# A nanobody against an Aquirhabdus glutaredoxin

The target is a glutaredoxin family protein from Aquirhabdus, possibly a single domain of it. Its binding site includes a helix bearing C14, E15, T18, L19 and Q22, a neighbouring strand, and the loops around them.

Target sequence: MTWILYATQGCHLCENATLLLQQLAMARFVDWYHQDIIDLAQEETERLGLFIPVLKIKHEEHHWPFSLVELIQWHQEQHQTAVQIPSEILKSTD

Starting nanobody: QVQLVESGGGLVQAGDSLRLACAASGIKYPVQSMGWFRQAPGKEREYIARINLGGGTTYYADSVKGRYTISRDNAKNTAYLQMNSLKPEDTANYYCAAGRSFFFLESEEFYNYWGQGTQVTVSS

Modelled complex:
Amino acid sequence: MTWILYATQGCHLCENATLLLQQLAMARFVDWYHQDIIDLAQEETERLGLFIPVLKIKHEEHHWPFSLVELIQWHQEQHQTAVQIPSEILKSTD
Amino acid sequence: QVQLVESGGGLVQAGDSLRLACAASGIKYPVQSMGWFRQAPGKEREYIARINLGGGTTYYADSVKGRYTISRDNAKNTAYLQMNSLKPEDTANYYCAAGRSFFFLESEEFYNYWGQGTQVTVSS
Repeated sequence: MTWILYATQGCHLCENATLLLQQLAMARFVDWYHQDIIDLAQEETERLGLFIPVLKIKHEEHHWPFSLVELIQWHQEQHQTAVQIPSEILKSTD
Repeated sequence: QVQLVESGGGLVQAGDSLRLACAASGIKYPVQSMGWFRQAPGKEREYIARINLGGGTTYYADSVKGRYTISRDNAKNTAYLQMNSLKPEDTANYYCAAGRSFFFLESEEFYNYWGQGTQVTVSS
């Protein structure tokens, strides 16, 4: 499952969200990419522009602020299978 | 899986121009940005230019500003690096990189995919 971070250039909060997601991606827990809101239809650009960074997971949108702990929890909700989340990450996010 | 293939390298004389191309294939998720890095013998790899594929915004390292131009062809998933007024100090292995992010792209760690490099040699 690939997560989408809605963002745009010049958004300082989007940079903060990017650093959190990159931390999880470096640990290979999530796969994610940016969607620049300027590339969307005008109605979506205007809607999302009030709330960026916005993280889309499946059909749900999560508005900033969100924490590393929340990101881990959302990943766990999607992946209740044989994949083990290292205890080091769970401890560091509490 | 995304694969990046660089082309256009070679041996040229000082003052010449070259155009490098970087073609991305195997796209399953959007590539948001493409960039060029270079590594001269005995030196660390350095960032030289990048382009955001969605909006087309370009950025350049000071060392190449005014001489290099990065551009794109989104239909071909290809970025180009036009290098003009080449100097012997531009001699390096040139690497294309692509990322699914458009922040922090002077840093290698924010690029997800890398080409194998193409050699550019500028003789005096």

The strand runs from W32 to D36, just after D31, with T2, A7 to Q9 and D39 nearby. The 124-residue nanobody approached this surface mainly through its CDR3 loop, with help from CDR1. Numbering is sequential along each chain rather than following an antibody scheme.

All structures and effects on binding described here were computed, and none was measured. Each mutant was made from the best design so far, and its substitutions were carried forward only if predicted binding improved.

## CDR3 at the helix and CDR1 at the rim

The first mutant carried F110I, replacing a CDR3 phenylalanine that lay against the target's Q22. The substitution was predicted to weaken binding. No reliable placement of the nanobody emerged. Isoleucine is hydrophobic too, so the ring's flat shape or reach probably mattered.

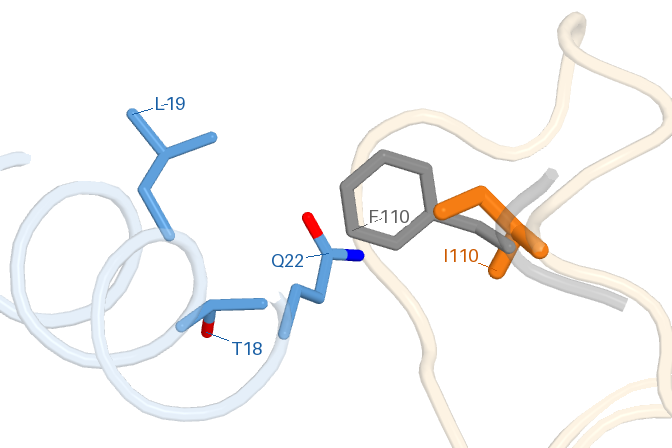
F110I near target T18, L19 and Q22, with the old side chain gray, the new one orange and the target's residues blue. Throughout, dashed lines are the polar contacts of just the one model drawn; only those that persist from model to model count as bonds in the text.

Y29D replaced a CDR1 tyrosine that hydrogen-bonded to the target's T2 and rested on T2 and Y33. This mutant was predicted to bind about as well as the best design so far. The aspartate made no lasting contact, suggesting that the tyrosine's interactions at the rim contributed little.

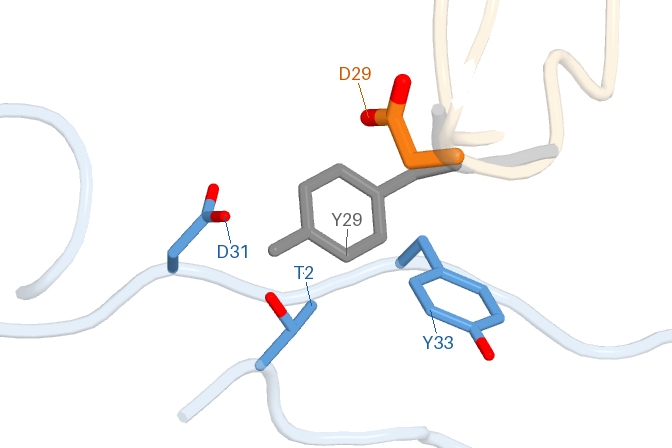
Y29D with target T2, D31 and Y33.

F104Y and F110T came together in CDR3, where F104 had covered the target's E15, T18 and L19, and F110 had covered Q22. The pair loosened binding in the prediction. Y104 stayed on T18 and L19 and hydrogen-bonded to the E15 backbone, but T110 found no regular partner, and the binder's E109 lost its backbone hydrogen bond to Q22. Losing the ring at 110 was a plausible cause, though not an isolated one.

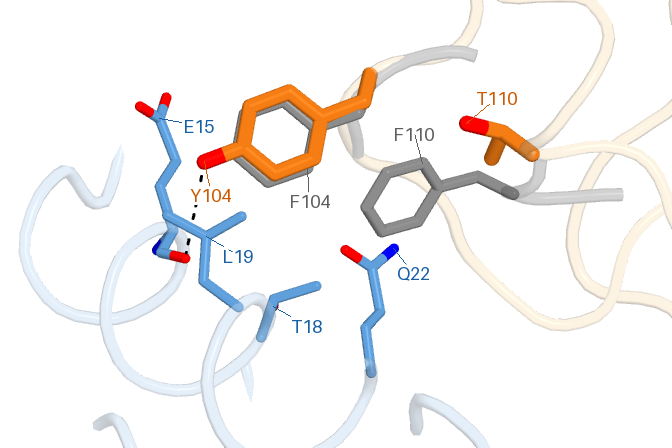
F104Y and F110T with target E15, T18, L19 and Q22.

F110G removed the side chain that lay on Q22 altogether. The calculation placed it far below the best design so far, with no trustworthy complex. Glycine offers almost no packing surface and may also have made the loop more flexible.

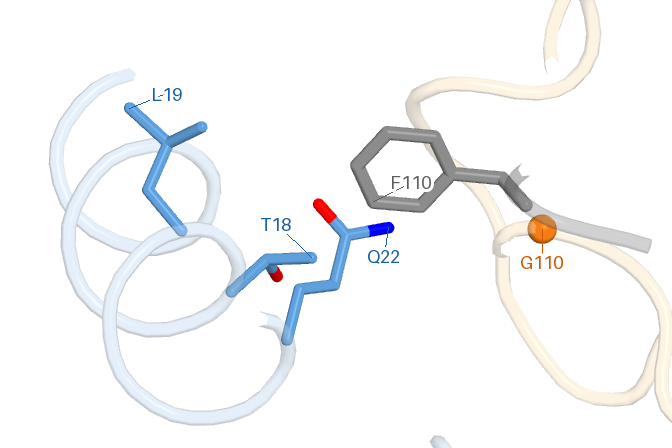
F110G with target T18, L19 and Q22.

## The centre of CDR3

F102R changed a residue nestled among the target's A7, T8, Q9, H34 and D36, with its backbone hydrogen-bonded to Q9 and H34. It was predicted to weaken binding greatly, and the binding mode became uncertain. Although D36 offered an opposite charge, arginine's strongly hydrated tip was probably costly to bury here.

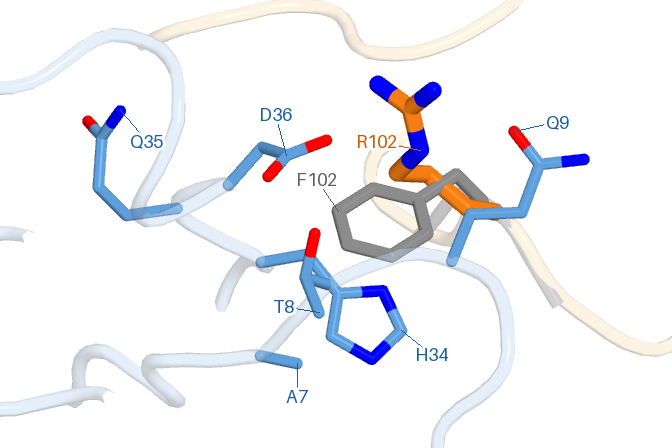
F102R with target A7, T8, Q9, H34 and D36.

The next mutant combined Y29D, F102Y and F103Y. Y29 had touched T2 and Y33, F102 the pocket between Q9 and H34, and F103 the target's C14, E15, T18 and H34. The mutant was predicted to bind far more loosely and had no dependable pose. Since Y29D alone had been neutral, one or both added hydroxyls were the likelier problem, perhaps for lack of room or a hydrogen-bond partner.

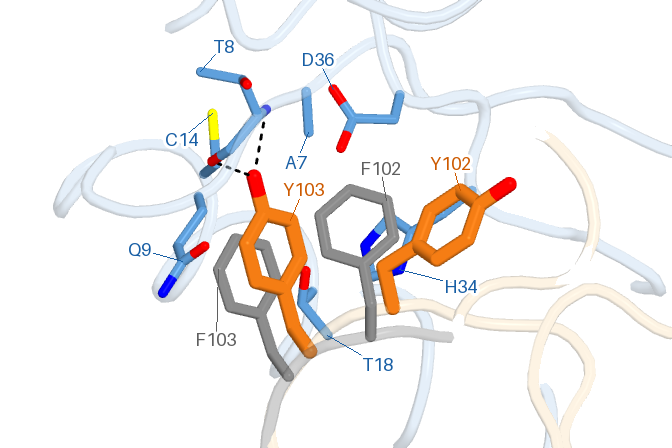
F102Y and F103Y with target A7, Q9, C14, T18, H34 and D36.

F104L replaced the ring lying across E15, T18 and L19 on the target's helix. Introduced into the best design so far, it sharply loosened predicted binding, and the complex could not be modelled convincingly. Leucine presumably covered this stretch of helix less well than a broad ring.

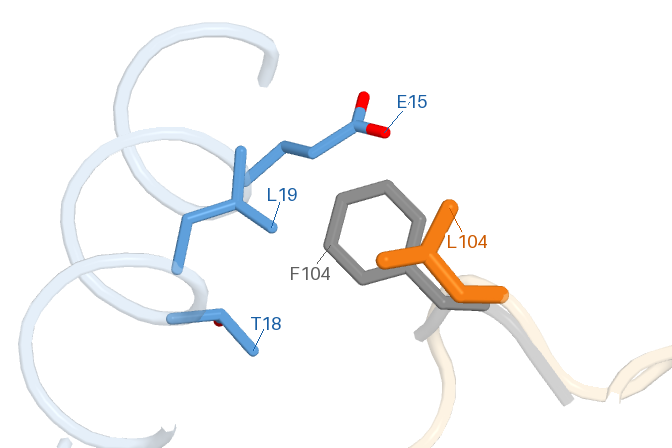
F104L with target E15, T18 and L19.

Y29D was then paired with F104V, changing the tyrosine on T2 and Y33 and the same ring on the helix. The prediction put this mutant far below the best design so far, again without a clear pose. Valine was the likelier cause, being even shorter than leucine.

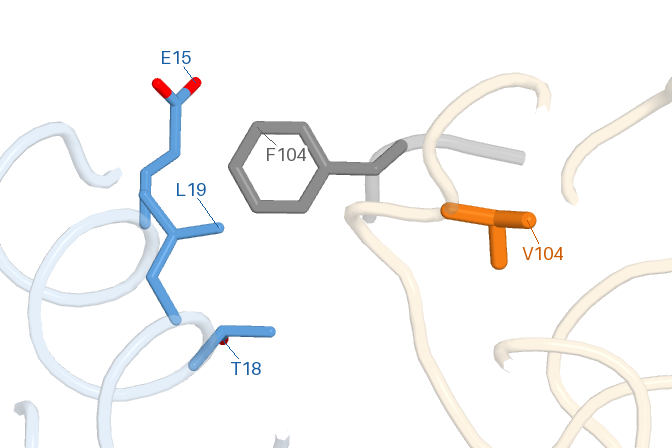
F104V with target E15, T18 and L19.

## The strand and its surroundings

P30S, N52S and G54H were made together. In CDR1, P30 had rested on the target's Y33, while in CDR2, N52 and G54 only grazed Q9 and D39, respectively. The set had essentially no effect on predicted binding. S30 still met Y33, S52 had no consistent contact, H54 just brushed D39, and the binder's Y29 left T2. These peripheral positions appeared fairly tolerant.

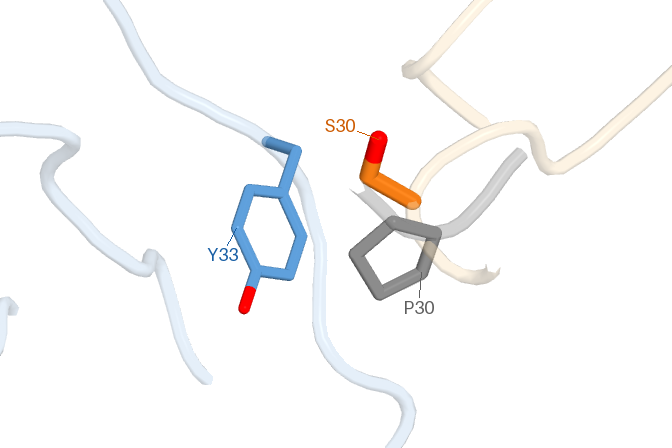
P30S with target Y33.

R100D reversed the charge of a CDR3 arginine that formed a salt bridge with the target's D31, lay on Y33 and shared a backbone-to-backbone hydrogen bond with H34. The mutant was predicted to bind more loosely. D100 kept the Y33 and H34 interactions but not the salt bridge, and the binder's Y29 and P30 lost their contacts with T2 and Y33, respectively. Placing an acid near D31 probably turned attraction into repulsion.

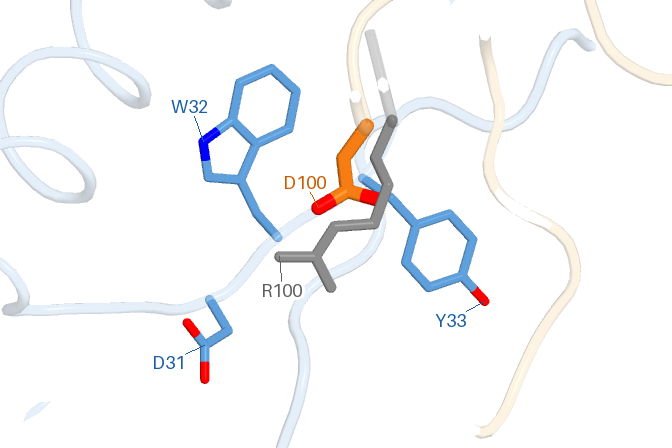
R100D with target D31, W32 and Y33.

F102N put a small amide in place of the ring surrounded by A7, T8, Q9, H34 and D36. It loosened modelled binding severely, leaving no credible arrangement of the two proteins. Together with arginine, it suggested that this pocket needed nonpolar bulk despite its polar lining.

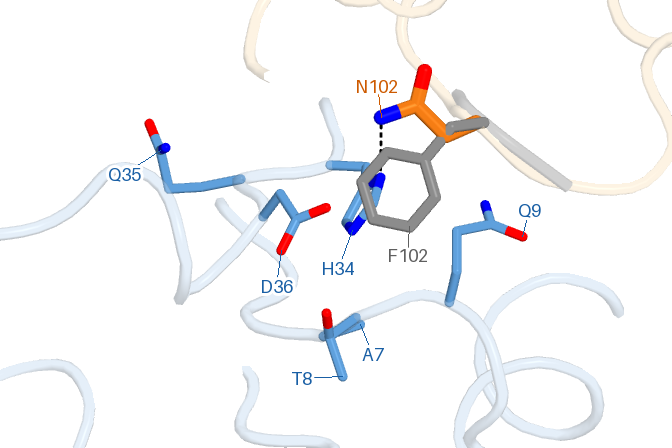
F102N with target A7, T8, Q9, H34 and D36.

Y29G, R100L and F103T changed the tyrosine on T2 and Y33, the arginine paired with D31, and the ring between the target's helix and H34. The calculation ranked this mutant far below the best design so far and gave no firm pose. Two rings and a salt-bridging charge went at once, so the loss could not be assigned to any one.

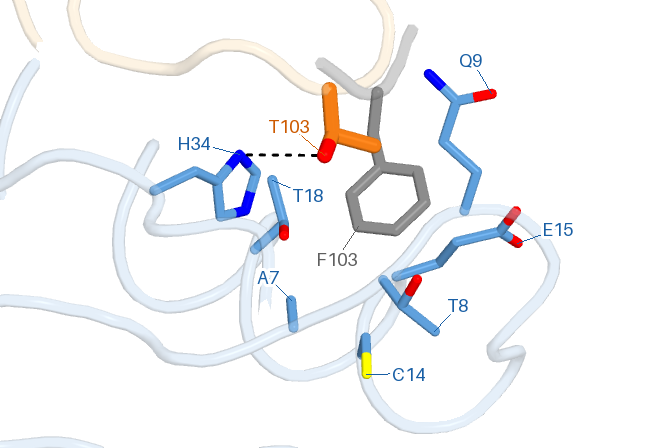
F103T with target Q9, C14, E15, T18 and H34.

G54S added a small side chain to the CDR2 glycine that skimmed the target's D39. It improved predicted binding, and the mutant became the best design so far. S54 itself held no persistent contact, while the binder's R100 gained packing on W32 and Y29 lost its hold on T2. These contacts did not clearly explain the gain.

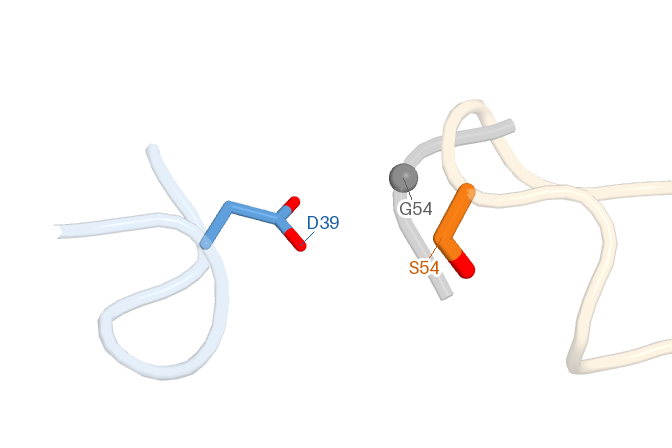
G54S with target D39.

## Around Q22, H34 and D36

F110N, made with S54 in place, exchanged the ring on Q22 for an amide. The mutant was predicted to bind far more loosely. N110 did hydrogen-bond to Q22, but the binder's E109 lost its backbone bond to that residue and P30 left Y33. An exposed hydrogen bond competes with water, and this one apparently could not make up for the ring's packing.

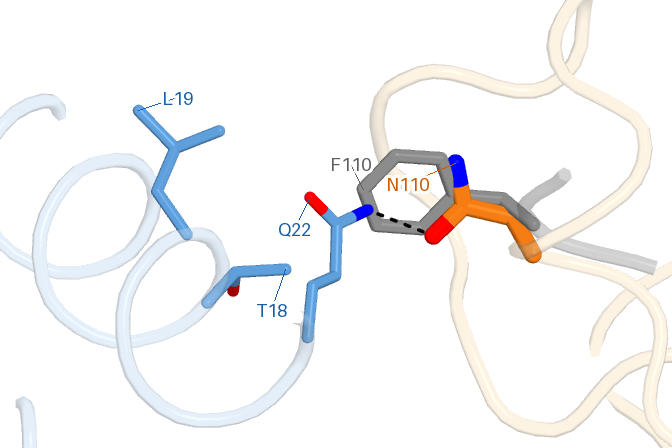
F110N with target T18, L19 and Q22.

N52Y and S101Y enlarged two residues in light contact with the target: N52 in CDR2 near Q9, and S101 in CDR3 near T18, W32 and H34. Added to the best design so far, they tightened predicted binding, and both were kept. Y52 packed against Q9 and hydrogen-bonded to D36, while Y101 lay against Q22, W32 and Y33, and the binder's R100 gave up its W32 packing. The rings probably filled underused space, though their separate shares were unknown.

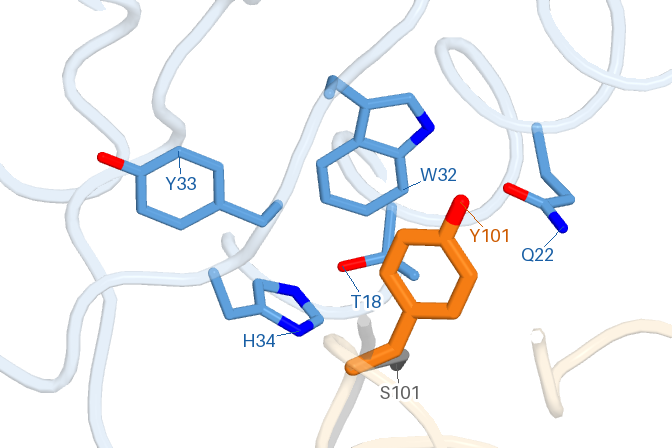
S101Y with target T18, Q22, W32, Y33 and H34.

T57S, F102M and S107K followed. Neither T57 in CDR2 nor S107 in CDR3 had a regular target contact, while F102 sat against A7, T8, H34 and D36. The prediction placed the mutant above the best design so far, and all three were carried forward. M102 kept those contacts and the backbone bonds to Q9 and H34, and also packed on Q9. The binder's Y29 returned to T2, while S57 and K107 stayed unengaged. Flexible, nonpolar methionine may have fitted the pocket more closely, but it was never tested alone.

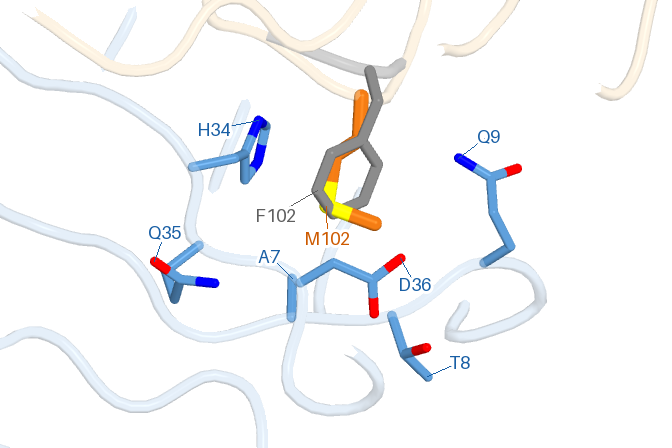
F102M with target A7, T8, Q9, H34 and D36.

## Between helix and strand

P30Y and F103K replaced the proline on the target's Y33 and the ring against C14, E15, T18 and H34. They were predicted to weaken binding greatly, and no convincing complex resulted. Burying lysine's charge was a likely cost even with E15 nearby, though the bulkier residue at 30 may have contributed.

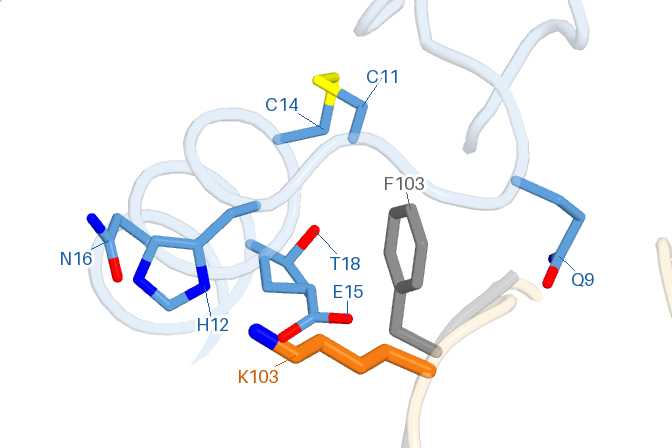
F103K, laid onto the earlier design's pose, with target C11, C14, E15 and T18.

The next mutant carried P30L, Y52H and Y101D. P30 had touched Y33, Y52 had engaged Q9 and D36, and Y101 now lay on Q22, W32 and H34. It was predicted to bind far more loosely. L30 lost Y33, H52 only packed on D36, and D101 hydrogen-bonded to Q22 and touched H34 but left W32. The binder's Y29 and R100 also lost contacts, while its Q32, S54 and Y59 gained some. Those gains apparently could not offset losses that included both recently added tyrosines.

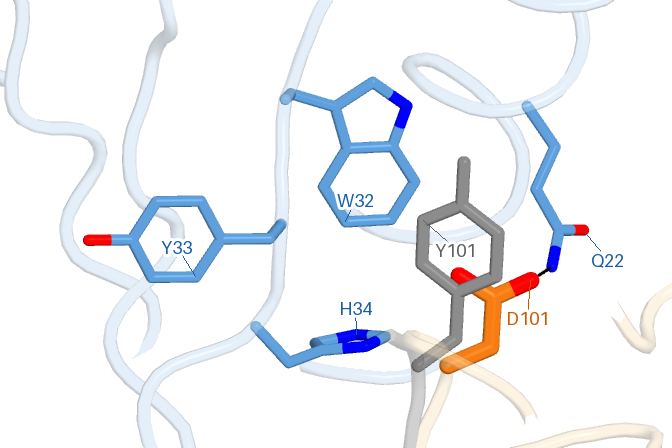
Y101D with target Q22, W32, Y33 and H34.

Y101F, F103L and F104Y altered three CDR3 rings: Y101 on Q22, W32 and H34, F103 on C14, E15, T18 and H34, and F104 on E15, T18 and L19. Together they loosened predicted binding. F101 no longer reached Q22, L103 kept the same neighbours, and Y104 kept its own while hydrogen-bonding to the E15 backbone. The missing hydroxyl at 101 or the smaller side chain at 103 may have mattered, and F104Y had now appeared in both of its mutants without a net gain.

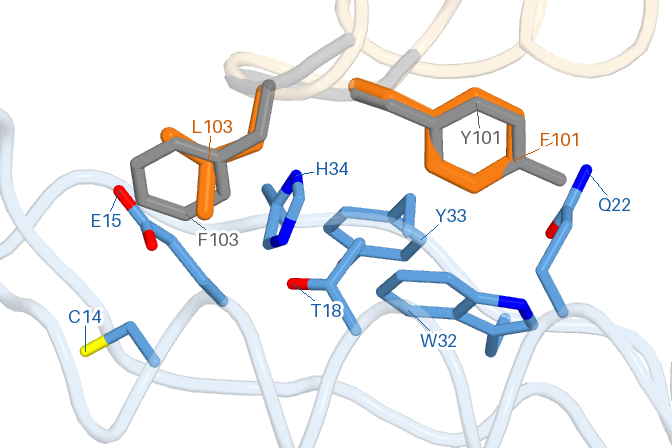
Y101F and F103L with target C14, E15, T18, Q22, W32 and H34.

## What this target wants

The best design overall carried N52Y, G54S, T57S, S101Y, F102M and S107K. It was predicted to bind far better than the starting nanobody, with a confidently modelled interface in which S54 also hydrogen-bonded to the target's D39.

Final nanobody: QVQLVESGGGLVQAGDSLRLACAASGIKYPVQSMGWFRQAPGKEREYIARIYLSGGSTYYADSVKGRYTISRDNAKNTAYLQMNSLKPEDTANYYCAAGRYMFFLEKEEFYNYWGQGTQVTVSS

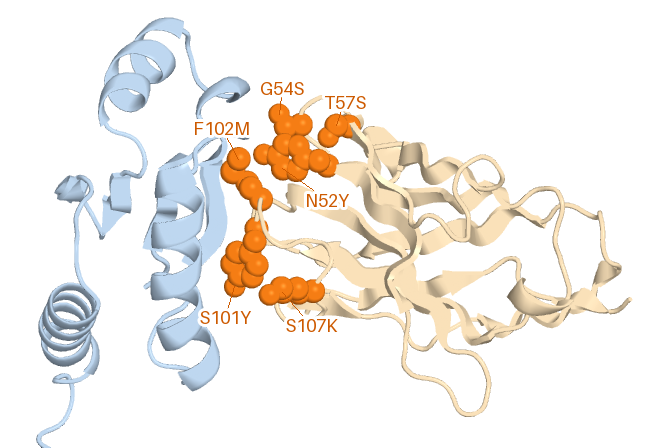
The final complex, with the target pale blue, the binder pale orange and side chains that differ from the start shown as orange spheres.

The predictions favored an interface carried by binder positions 100 to 104 and 110. They favored arginine at 100, opposite the target's D31, and a large nonpolar residue, methionine or phenylalanine, at 102, with its backbone bonded to Q9 and H34. Phenylalanine was preferred at 104 and 110, covering the target's helix from E15 to Q22. It also looked best at 103, although that position was only changed alongside others.

Tyrosines at 52 and 101 were favored as a pair, extending the interface toward Q9 and D36 on one side and Q22 and W32 on the other. Serine at 54 helped for unclear reasons, whereas the tyrosine at 29 seemed dispensable.

The predictions argued against an acid at 100, charged or small polar residues at 102, and smaller, nonaromatic replacements at 104 or 110. Even on this rather polar surface, mutants that traded a well-placed ring for a hydrogen bond were predicted to bind less well.